The target is a DUF1804 family protein from Pseudomonas aeruginosa: MAHPKETRDALRRAYVLDRQSLEVAAAMFGVSGTARRWKQQAEAEGDDWDKAQSAQLLAGGGLEDVARQVLAGLVTQFQATMEAIQVDVDIKSPP

The starting binder is a nanobody: QVQLQESGGGLVQPGGSLRLSCAASGTIISEYVVGWYRQAPGKERELVASIGDGDITYYAESVEGRFTISRDNVKNTLYLQMNSLKPEDTAMYYCRDMYKDSWGQGTQVTVSS

Folding the sequences together gives this model.
Amino acid sequence: MAHPKETRDALRRAYVLDRQSLEVAAAMFGVSGTARRWKQQAEAEGDDWDKAQSAQLLAGGGLEDVARQVLAGLVTQFQATMEAIQVDVDIKSPP
Amino acid sequence: QVQLQESGGGLVQPGGSLRLSCAASGTIISEYVVGWYRQAPGKERELVASIGDGDITYYAESVEGRFTISRDNVKNTLYLQMNSLKPEDTAMYYCRDMYKDSWGQGTQVTVSS
């Protein structure tokens, strides 16, 4: 791909939303030599990817991940019960 | 425009195997970063496996050693071979073009005795 902005946006999503290490994500997109510079440039422009990752953790999907160990027992028990009931109906709503 | 269509899901017993397929159009699978995600009921979607530049692969720790991602350039198709399946692998599985940020419709995998 010849679009650096599109590659930078994809890298940002992998780091911020998927919480891949920068090294792994950069290797996947073929930008190991430039990824740190892009992250530093974004920070200088007011888009700190570390802060964005932390904000995602707190805002919803990340909250579920943080609570995973605490809630795993409750969610596992609830899901076992719900799977017994819900096979007939798709009742899960996305957040 | 990218279109992705998953198939190969189903009901399987613990310890069983399934192979998921993702047929792509409007993109060339071999030239993009592509991956498989899954979403279990009540959980956030998670990256399961991806394949990128130079066939570099990534696997989530929960599936390492059991799942294998691959792609077929002739068929323009992404695969996920899932072995030694566990009830925890029960989820809707999605194919994603991680570069263009496009998603398939999903295929259900259910692992139950």

The site is largely helical. It offers a nonpolar patch, made of target Val24, Ala27, Met28 and Phe29, and a polar group that includes Glu6, Arg13, Asp18 and Gln20. The nanobody meets the patch chiefly with CDR1 and CDR2, and the polar residues with CDR3 and its framework. Both chains are numbered sequentially, without an antibody scheme. Every structure and effect on binding described here comes from computation, not experiment.

The first mutant changes serine 50 to tyrosine and glycine 52 to arginine in CDR2. Ser50 rests against target Met28, which Gly52 only grazes. The pair is predicted to bind far worse, and no reliable bound arrangement emerges. There may be too little room beside Met28 for one or both large side chains, and the starting sequence remains the working design.

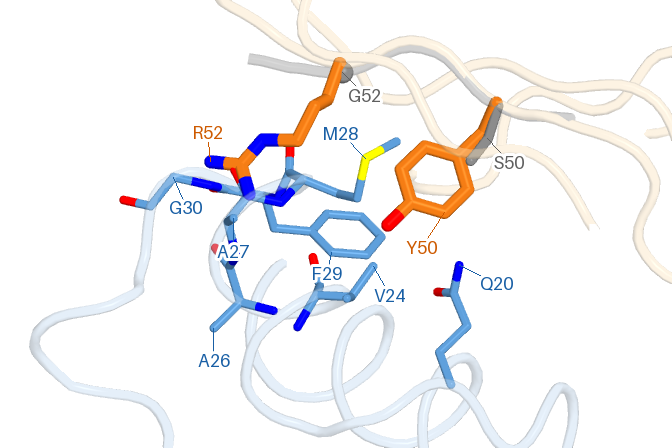
Serine 50 to tyrosine and glycine 52 to arginine, overlaid on the earlier pose near target Met28, with old side chains gray, new ones orange and target residues blue. Dashes in these pictures mark polar contacts in a single prediction; a bond that most other predictions lack is treated as absent in the text.

Next come glycine 52 to leucine, aspartate 53 to tyrosine and tyrosine 58 to tryptophan. Gly52 skims target Met28, Asp53 makes a backbone-to-backbone hydrogen bond with Met28 and touches Gly30, and Tyr58 lies against Val24. The combination is computed to be strongly unfavorable. The nanobody cannot be placed with confidence, perhaps because of the added bulk in CDR2.

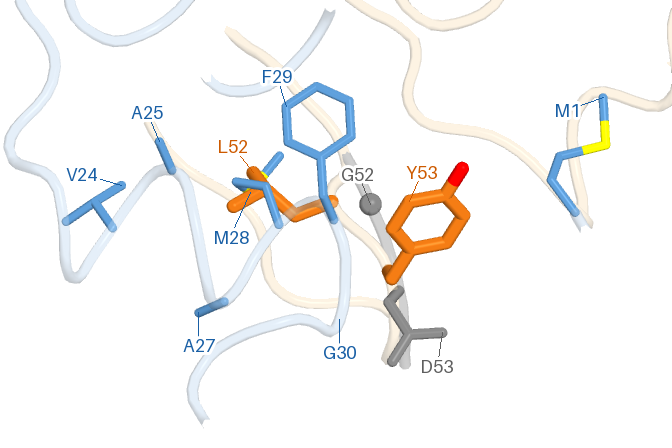
Aspartate 53 to tyrosine and glycine 52 to leucine, overlaid on the earlier pose beside target Met28 and Gly30.

Tyrosine 58 to asparagine, made alone, replaces the ring that meets target Val24. This mutant is predicted to bind better and becomes the working design. Asn58 still reaches Val24, so the contact does not require an aromatic ring, and a smaller side chain may fit more easily.

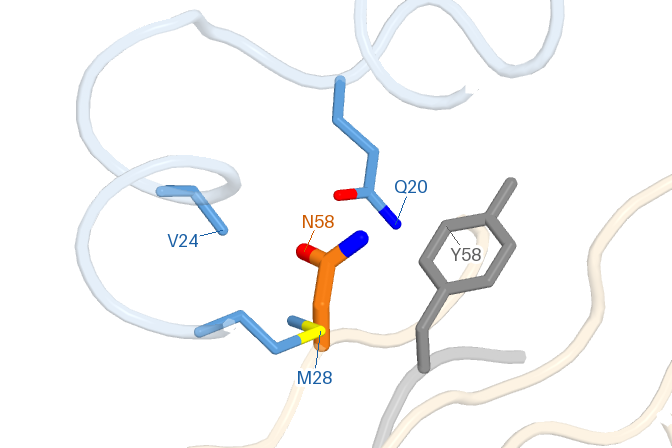
Tyrosine 58 to asparagine, with target Gln20, Val24 and Met28.

Isoleucine 56 to arginine is then paired with methionine 98 to arginine. Ile56 in CDR2 touches target Ala27, while Met98 in CDR3 has a backbone hydrogen bond to target Arg13. The predicted effect is large and negative, and neither mutation is kept. Without a dependable model of the complex, contacts cannot show which arginine is responsible.

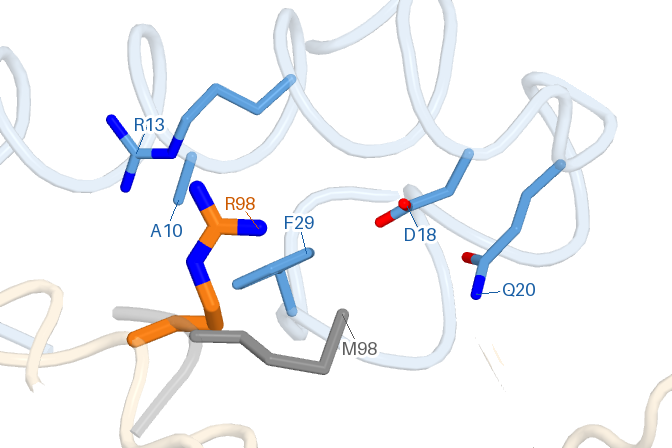
Methionine 98 to arginine, overlaid on the earlier pose near target Arg13, Asp18 and Gln20.

Another mutant combines aspartate 53 to histidine with isoleucine 56 to arginine and methionine 98 to arginine. Asp53 contacts target Met28 and Gly30, and the other two meet Ala27 and Arg13. By the model, it is much less likely to bind than the working design. Its placement is again uncertain, so histidine does not rescue the two arginines.

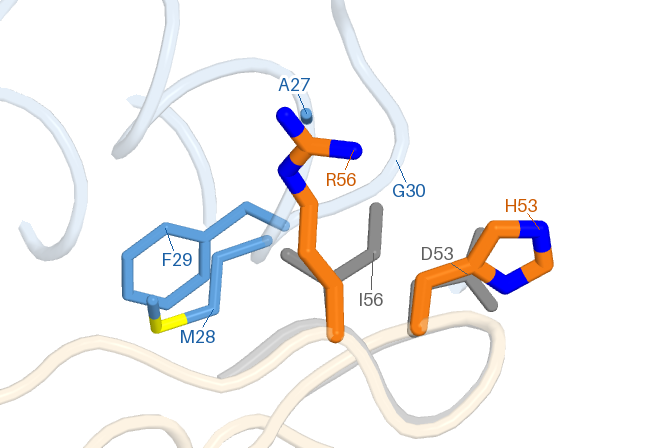
Aspartate 53 to histidine and isoleucine 56 to arginine, overlaid on the earlier pose by target Ala27, Met28 and Gly30.

Tyrosine 32 to histidine accompanies aspartate 53 to asparagine. Tyr32 in CDR1 has no lasting contact with the target, whereas Asp53 bonds to the backbone of target Met28. Together the mutations are expected to hurt greatly. No trustworthy complex results, and the old contacts do not explain why, since asparagine could make the same backbone bond.

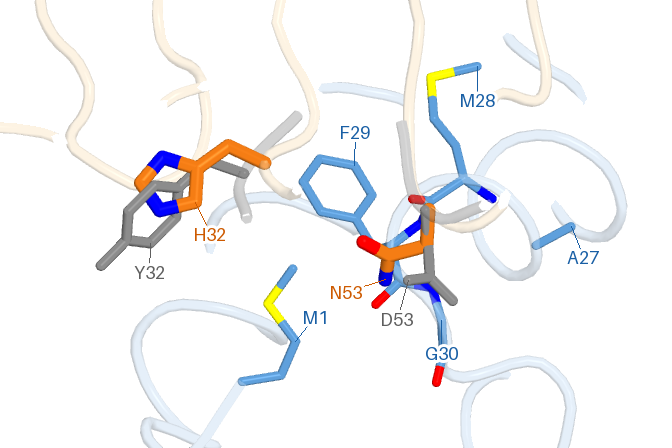
Aspartate 53 to asparagine and tyrosine 32 to histidine, overlaid on the earlier pose near target Met28, Phe29 and Gly30.

Aspartate 53 to tyrosine and asparagine 58 to aspartate alter the residues beside target Gly30 and Val24, respectively. Predicted binding is far worse, with no settled binding geometry. The ring may crowd the target loop, or the new carboxylate may lose hydration against nonpolar Val24.

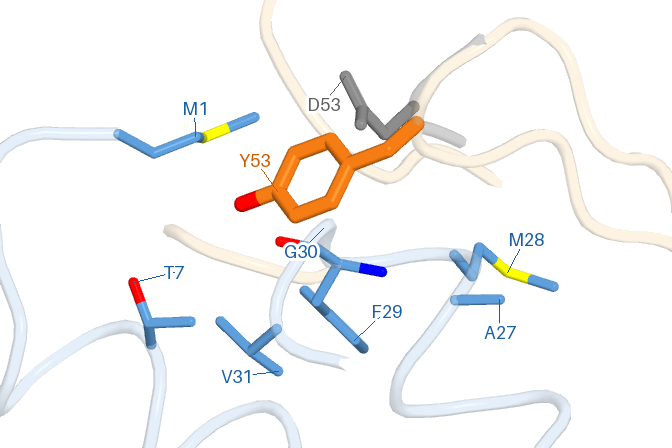
Aspartate 53 to tyrosine, overlaid on the earlier pose with target Met28, Gly30 and Val31.

The next mutant carries aspartate 53 to histidine, methionine 98 to arginine and tyrosine 99 to isoleucine. Asp53 meets target Met28 and Gly30, and Met98 bonds to Arg13. Tyr99 lies against target His3, Glu6, Thr7 and Phe29, with a hydrogen bond to Thr7 and a backbone bond to Arg13. The set is computed to be strongly favorable, and all three mutations enter the working design.

His53 preserves the contacts of aspartate. Arg98 keeps the backbone bond and adds a salt bridge to target Asp18, a hydrogen bond to Gln20 and packing against Phe29. Ile99 retains only Glu6 and Phe29, while binder Asn58 gains a hydrogen bond to Gln20. Arginine plausibly suits this spot because its charged tip serves the polar residues while its hydrocarbon stem can meet the ring. Yet Arg98 also appears in two unfavorable mutants, both with Arg56 and Tyr99, so the gain belongs to the combination.

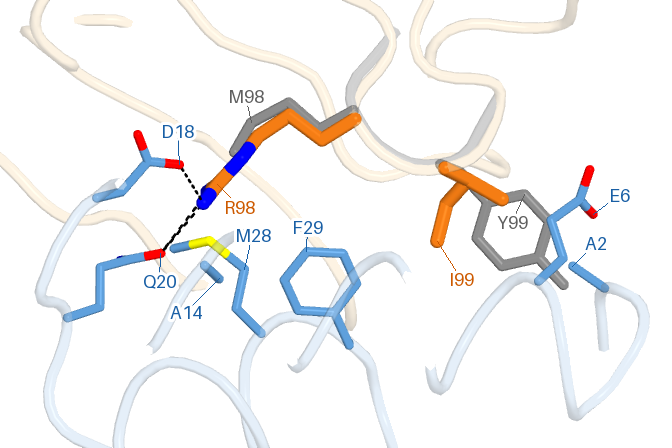
Tyrosine 99 to isoleucine and methionine 98 to arginine, with target Glu6, Asp18, Gln20 and Phe29.

Valine 33 to threonine and isoleucine 99 to valine both involve target Phe29. Val33 also touches target Met28, and Ile99 touches Glu6. The predicted effect is strongly negative, and the model finds no convincing fit. Adding a hydroxyl at one position and removing a carbon at the other may weaken the nonpolar cover over Phe29.

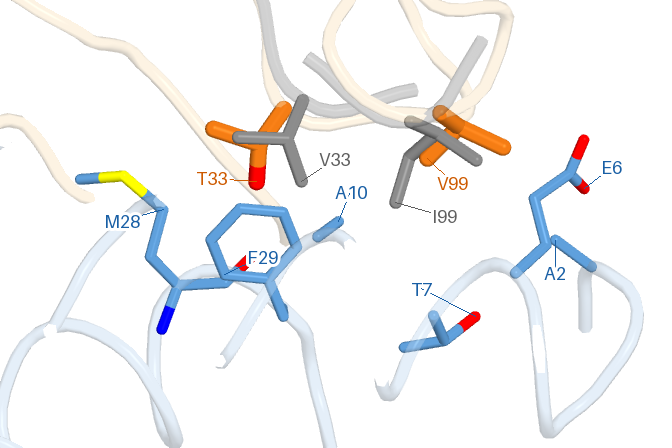
Isoleucine 99 to valine and valine 33 to threonine, overlaid on the earlier pose near target Glu6, Met28 and Phe29.

Tyrosine 32 to glutamate comes with asparagine 58 to alanine. Tyr32 still lacks a steady partner, while Asn58 bonds to target Gln20 and touches Val24. The pair is expected to help and is carried forward. Glu32 makes no stable contact, and Ala58 only brushes Gln20, Val24 and Met28. Binder Ile56 gains contact with Met28, and Lys100 loses its salt bridge to target Glu6. A smaller residue 58 may let CDR2 settle onto the patch, though the new charge at 32 could also contribute.

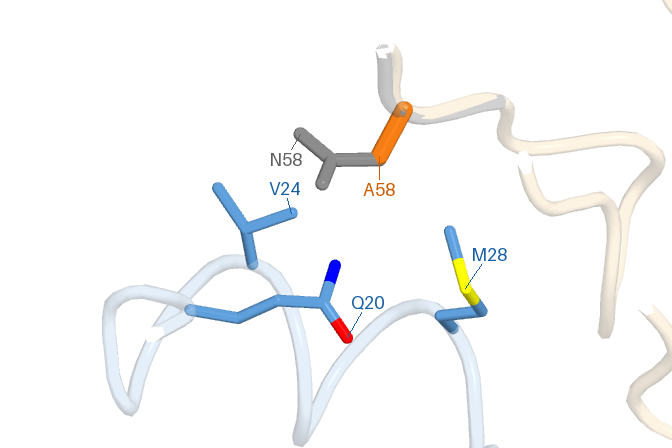
Asparagine 58 to alanine, with target Gln20, Val24 and Met28.

Valine 33 to isoleucine and isoleucine 99 to tyrosine revisit the residues that share target Phe29 and also meet Met28 and Glu6, respectively. This mutant is much less likely to bind, by the model, and has no well-defined position on the target. Earlier designs accommodate Tyr99, so crowding by Ile33 is one possibility and a poor match between Tyr99 and Arg98 is another.

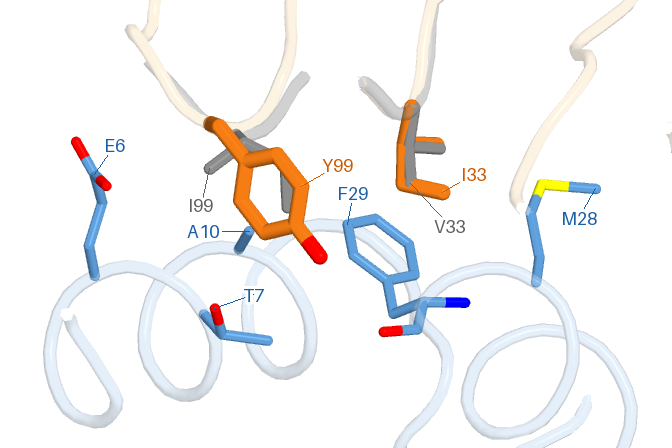
Isoleucine 99 to tyrosine and valine 33 to isoleucine, overlaid on the earlier pose near target Glu6, Met28 and Phe29.

Serine 50 to tyrosine and histidine 53 to glycine change two neighbors of target Met28, one resting on it and one bonded to its backbone. They are computed to be highly unfavorable, leaving the bound arrangement unresolved. Tyrosine may crowd Met28, and glycine may loosen the loop that presents the backbone bond.

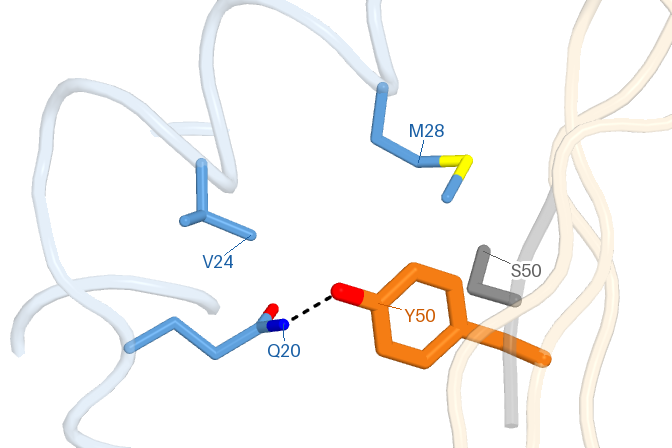
Serine 50 to tyrosine, with target Gln20, Val24 and Met28.

Arginine 98 to valine replaces the residue that engages target Arg13, Asp18, Gln20 and Phe29. The mutant is predicted to bind far worse. Val98 keeps the backbone bond to Arg13 and the contact with Phe29, but loses the Asp18 salt bridge and the Gln20 hydrogen bond. Because this mutation stands alone, it points to arginine's polar tip as a major contributor in the working design.

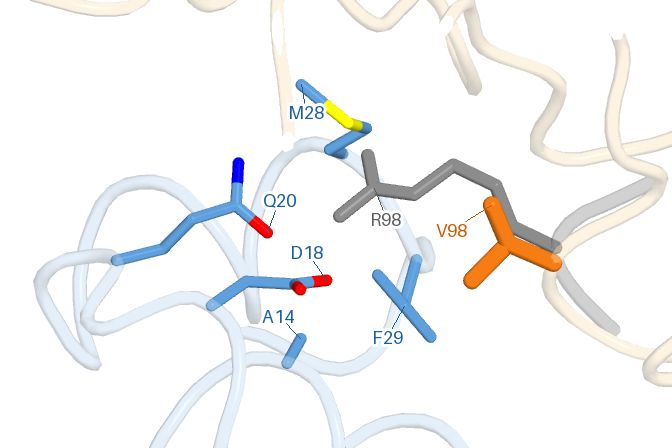
Arginine 98 to valine, with target Asp18, Gln20 and Phe29.

Threonine 57 to alanine shortens a CDR2 residue in glancing contact with target Met28. Predicted binding is essentially unchanged, and the working design keeps threonine. Ala57 makes the same faint contact, suggesting that threonine's hydroxyl and methyl groups add little.

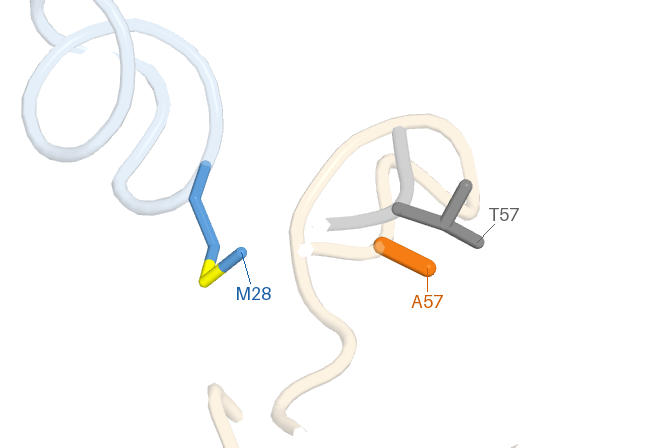
Threonine 57 to alanine, beside target Met28.

Lysine 100 to serine affects a CDR3 residue that now only just reaches target Glu6. The mutation is expected to hurt considerably. Ser100 has no steady contact and the nanobody shifts, parting Ile56 from target Ala27 and Ile99 from Glu6. Lysine may help orient the binder through longer-range attraction or the shape of CDR3, since its slight direct contact does not explain the loss.

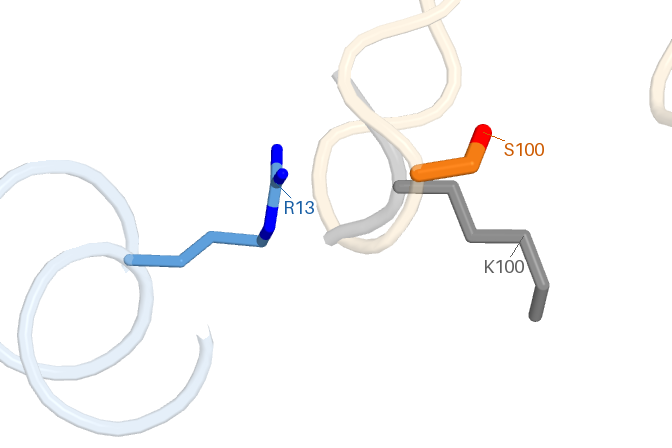
Lysine 100 to serine near target Arg13, with the old binder overlaid on the new pose.

Isoleucine 51 to valine is combined with aspartate 101 to leucine. Ile51 grazes target Met28, and Asp101 lies against target Arg13 and forms a salt bridge with it. The predicted effect is negative. Val51 keeps its light contact, while Leu101 still touches Arg13 but cannot pair with its charge. The missing salt bridge is the likelier cause, although neither mutation is tested alone.

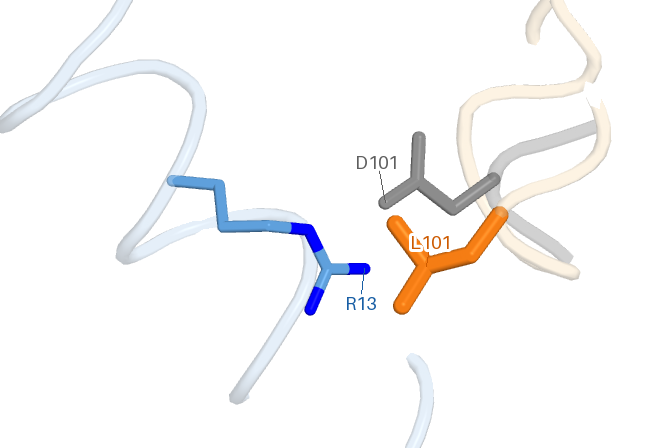
Aspartate 101 to leucine, beside target Arg13.

Serine 50 to leucine puts a larger, nonpolar side chain where serine meets target Met28. It is computed to be very unfavorable. Leu50 still touches Met28, and new contacts join binder Ala58 to Met28, Arg98 to Ala14 and Lys100 to Glu6, the last a salt bridge. Framework Leu47, however, loses target Asp18 and Gln20. Bulk at position 50 may lever the framework away, which would also fit both Tyr50 mutants.

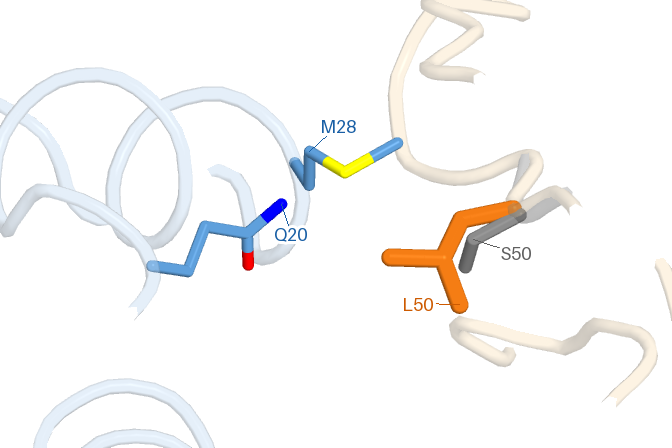
Serine 50 to leucine near target Gln20 and Met28, with the old binder overlaid on the new pose.

Isoleucine 56 to arginine, this time alone, changes a residue lying across target Ala27 and Met28. The predicted effect is about neutral, and isoleucine stays. Arg56 holds Ala27 but not Met28, and binder Ile99 gains a backbone hydrogen bond to target Arg13. Arginine's stem can apparently stand in for isoleucine here, so the earlier losses with Arg56 probably depend on the surrounding sequence.

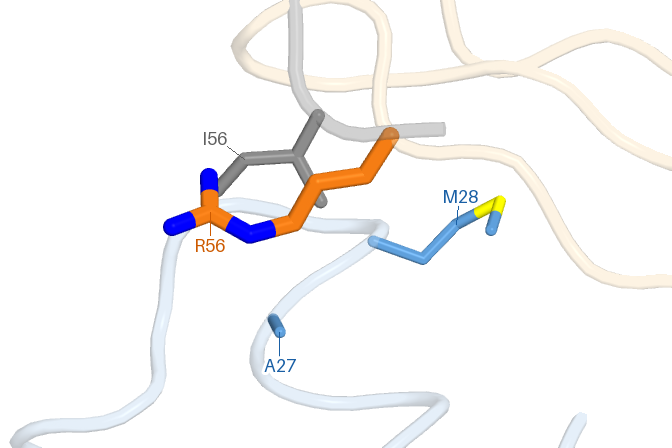
Isoleucine 56 to arginine, with target Ala27 and Met28.

The best design carries tyrosine 32 to glutamate, aspartate 53 to histidine, tyrosine 58 to alanine, methionine 98 to arginine and tyrosine 99 to isoleucine. It is predicted to bind far better than the starting nanobody, with a confidently modelled interface.

Its sequence is: QVQLQESGGGLVQPGGSLRLSCAASGTIISEEVVGWYRQAPGKERELVASIGHGDITAYAESVEGRFTISRDNVKNTLYLQMNSLKPEDTAMYYCRDRIKDSWGQGTQVTVSS

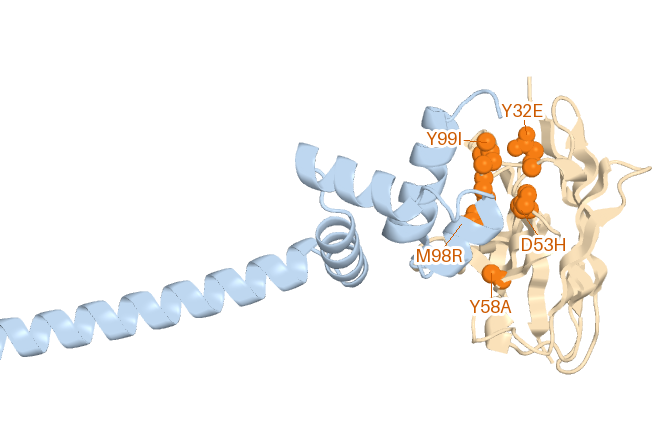
The final complex, with the target pale blue, the binder pale orange and side chains that differ from the start as orange spheres.

On the polar side of this target, the predictions favor complementary charges. Binder Arg98 reaches target Asp18 and Gln20, and Asp101 pairs with target Arg13, while framework Tyr37 and Leu47 add support around Asp18. Lys100 is favored despite its slight contact. Every mutant that removes one of these three CDR3 charges is predicted to bind worse.

Around target Met28 and Phe29, the predictions favor a close fit: binder Val33 and Ile99 against the ring, a small serine at 50, and a backbone hydrogen bond from position 53, which histidine preserves. The better designs have a residue smaller than tyrosine at 58, while position 56 accepts arginine and 57 accepts alanine. The predictions argue against bulk at 50 and, less certainly because those mutations come in groups, against enlarging Gly52 or disturbing the pair at 33 and 99.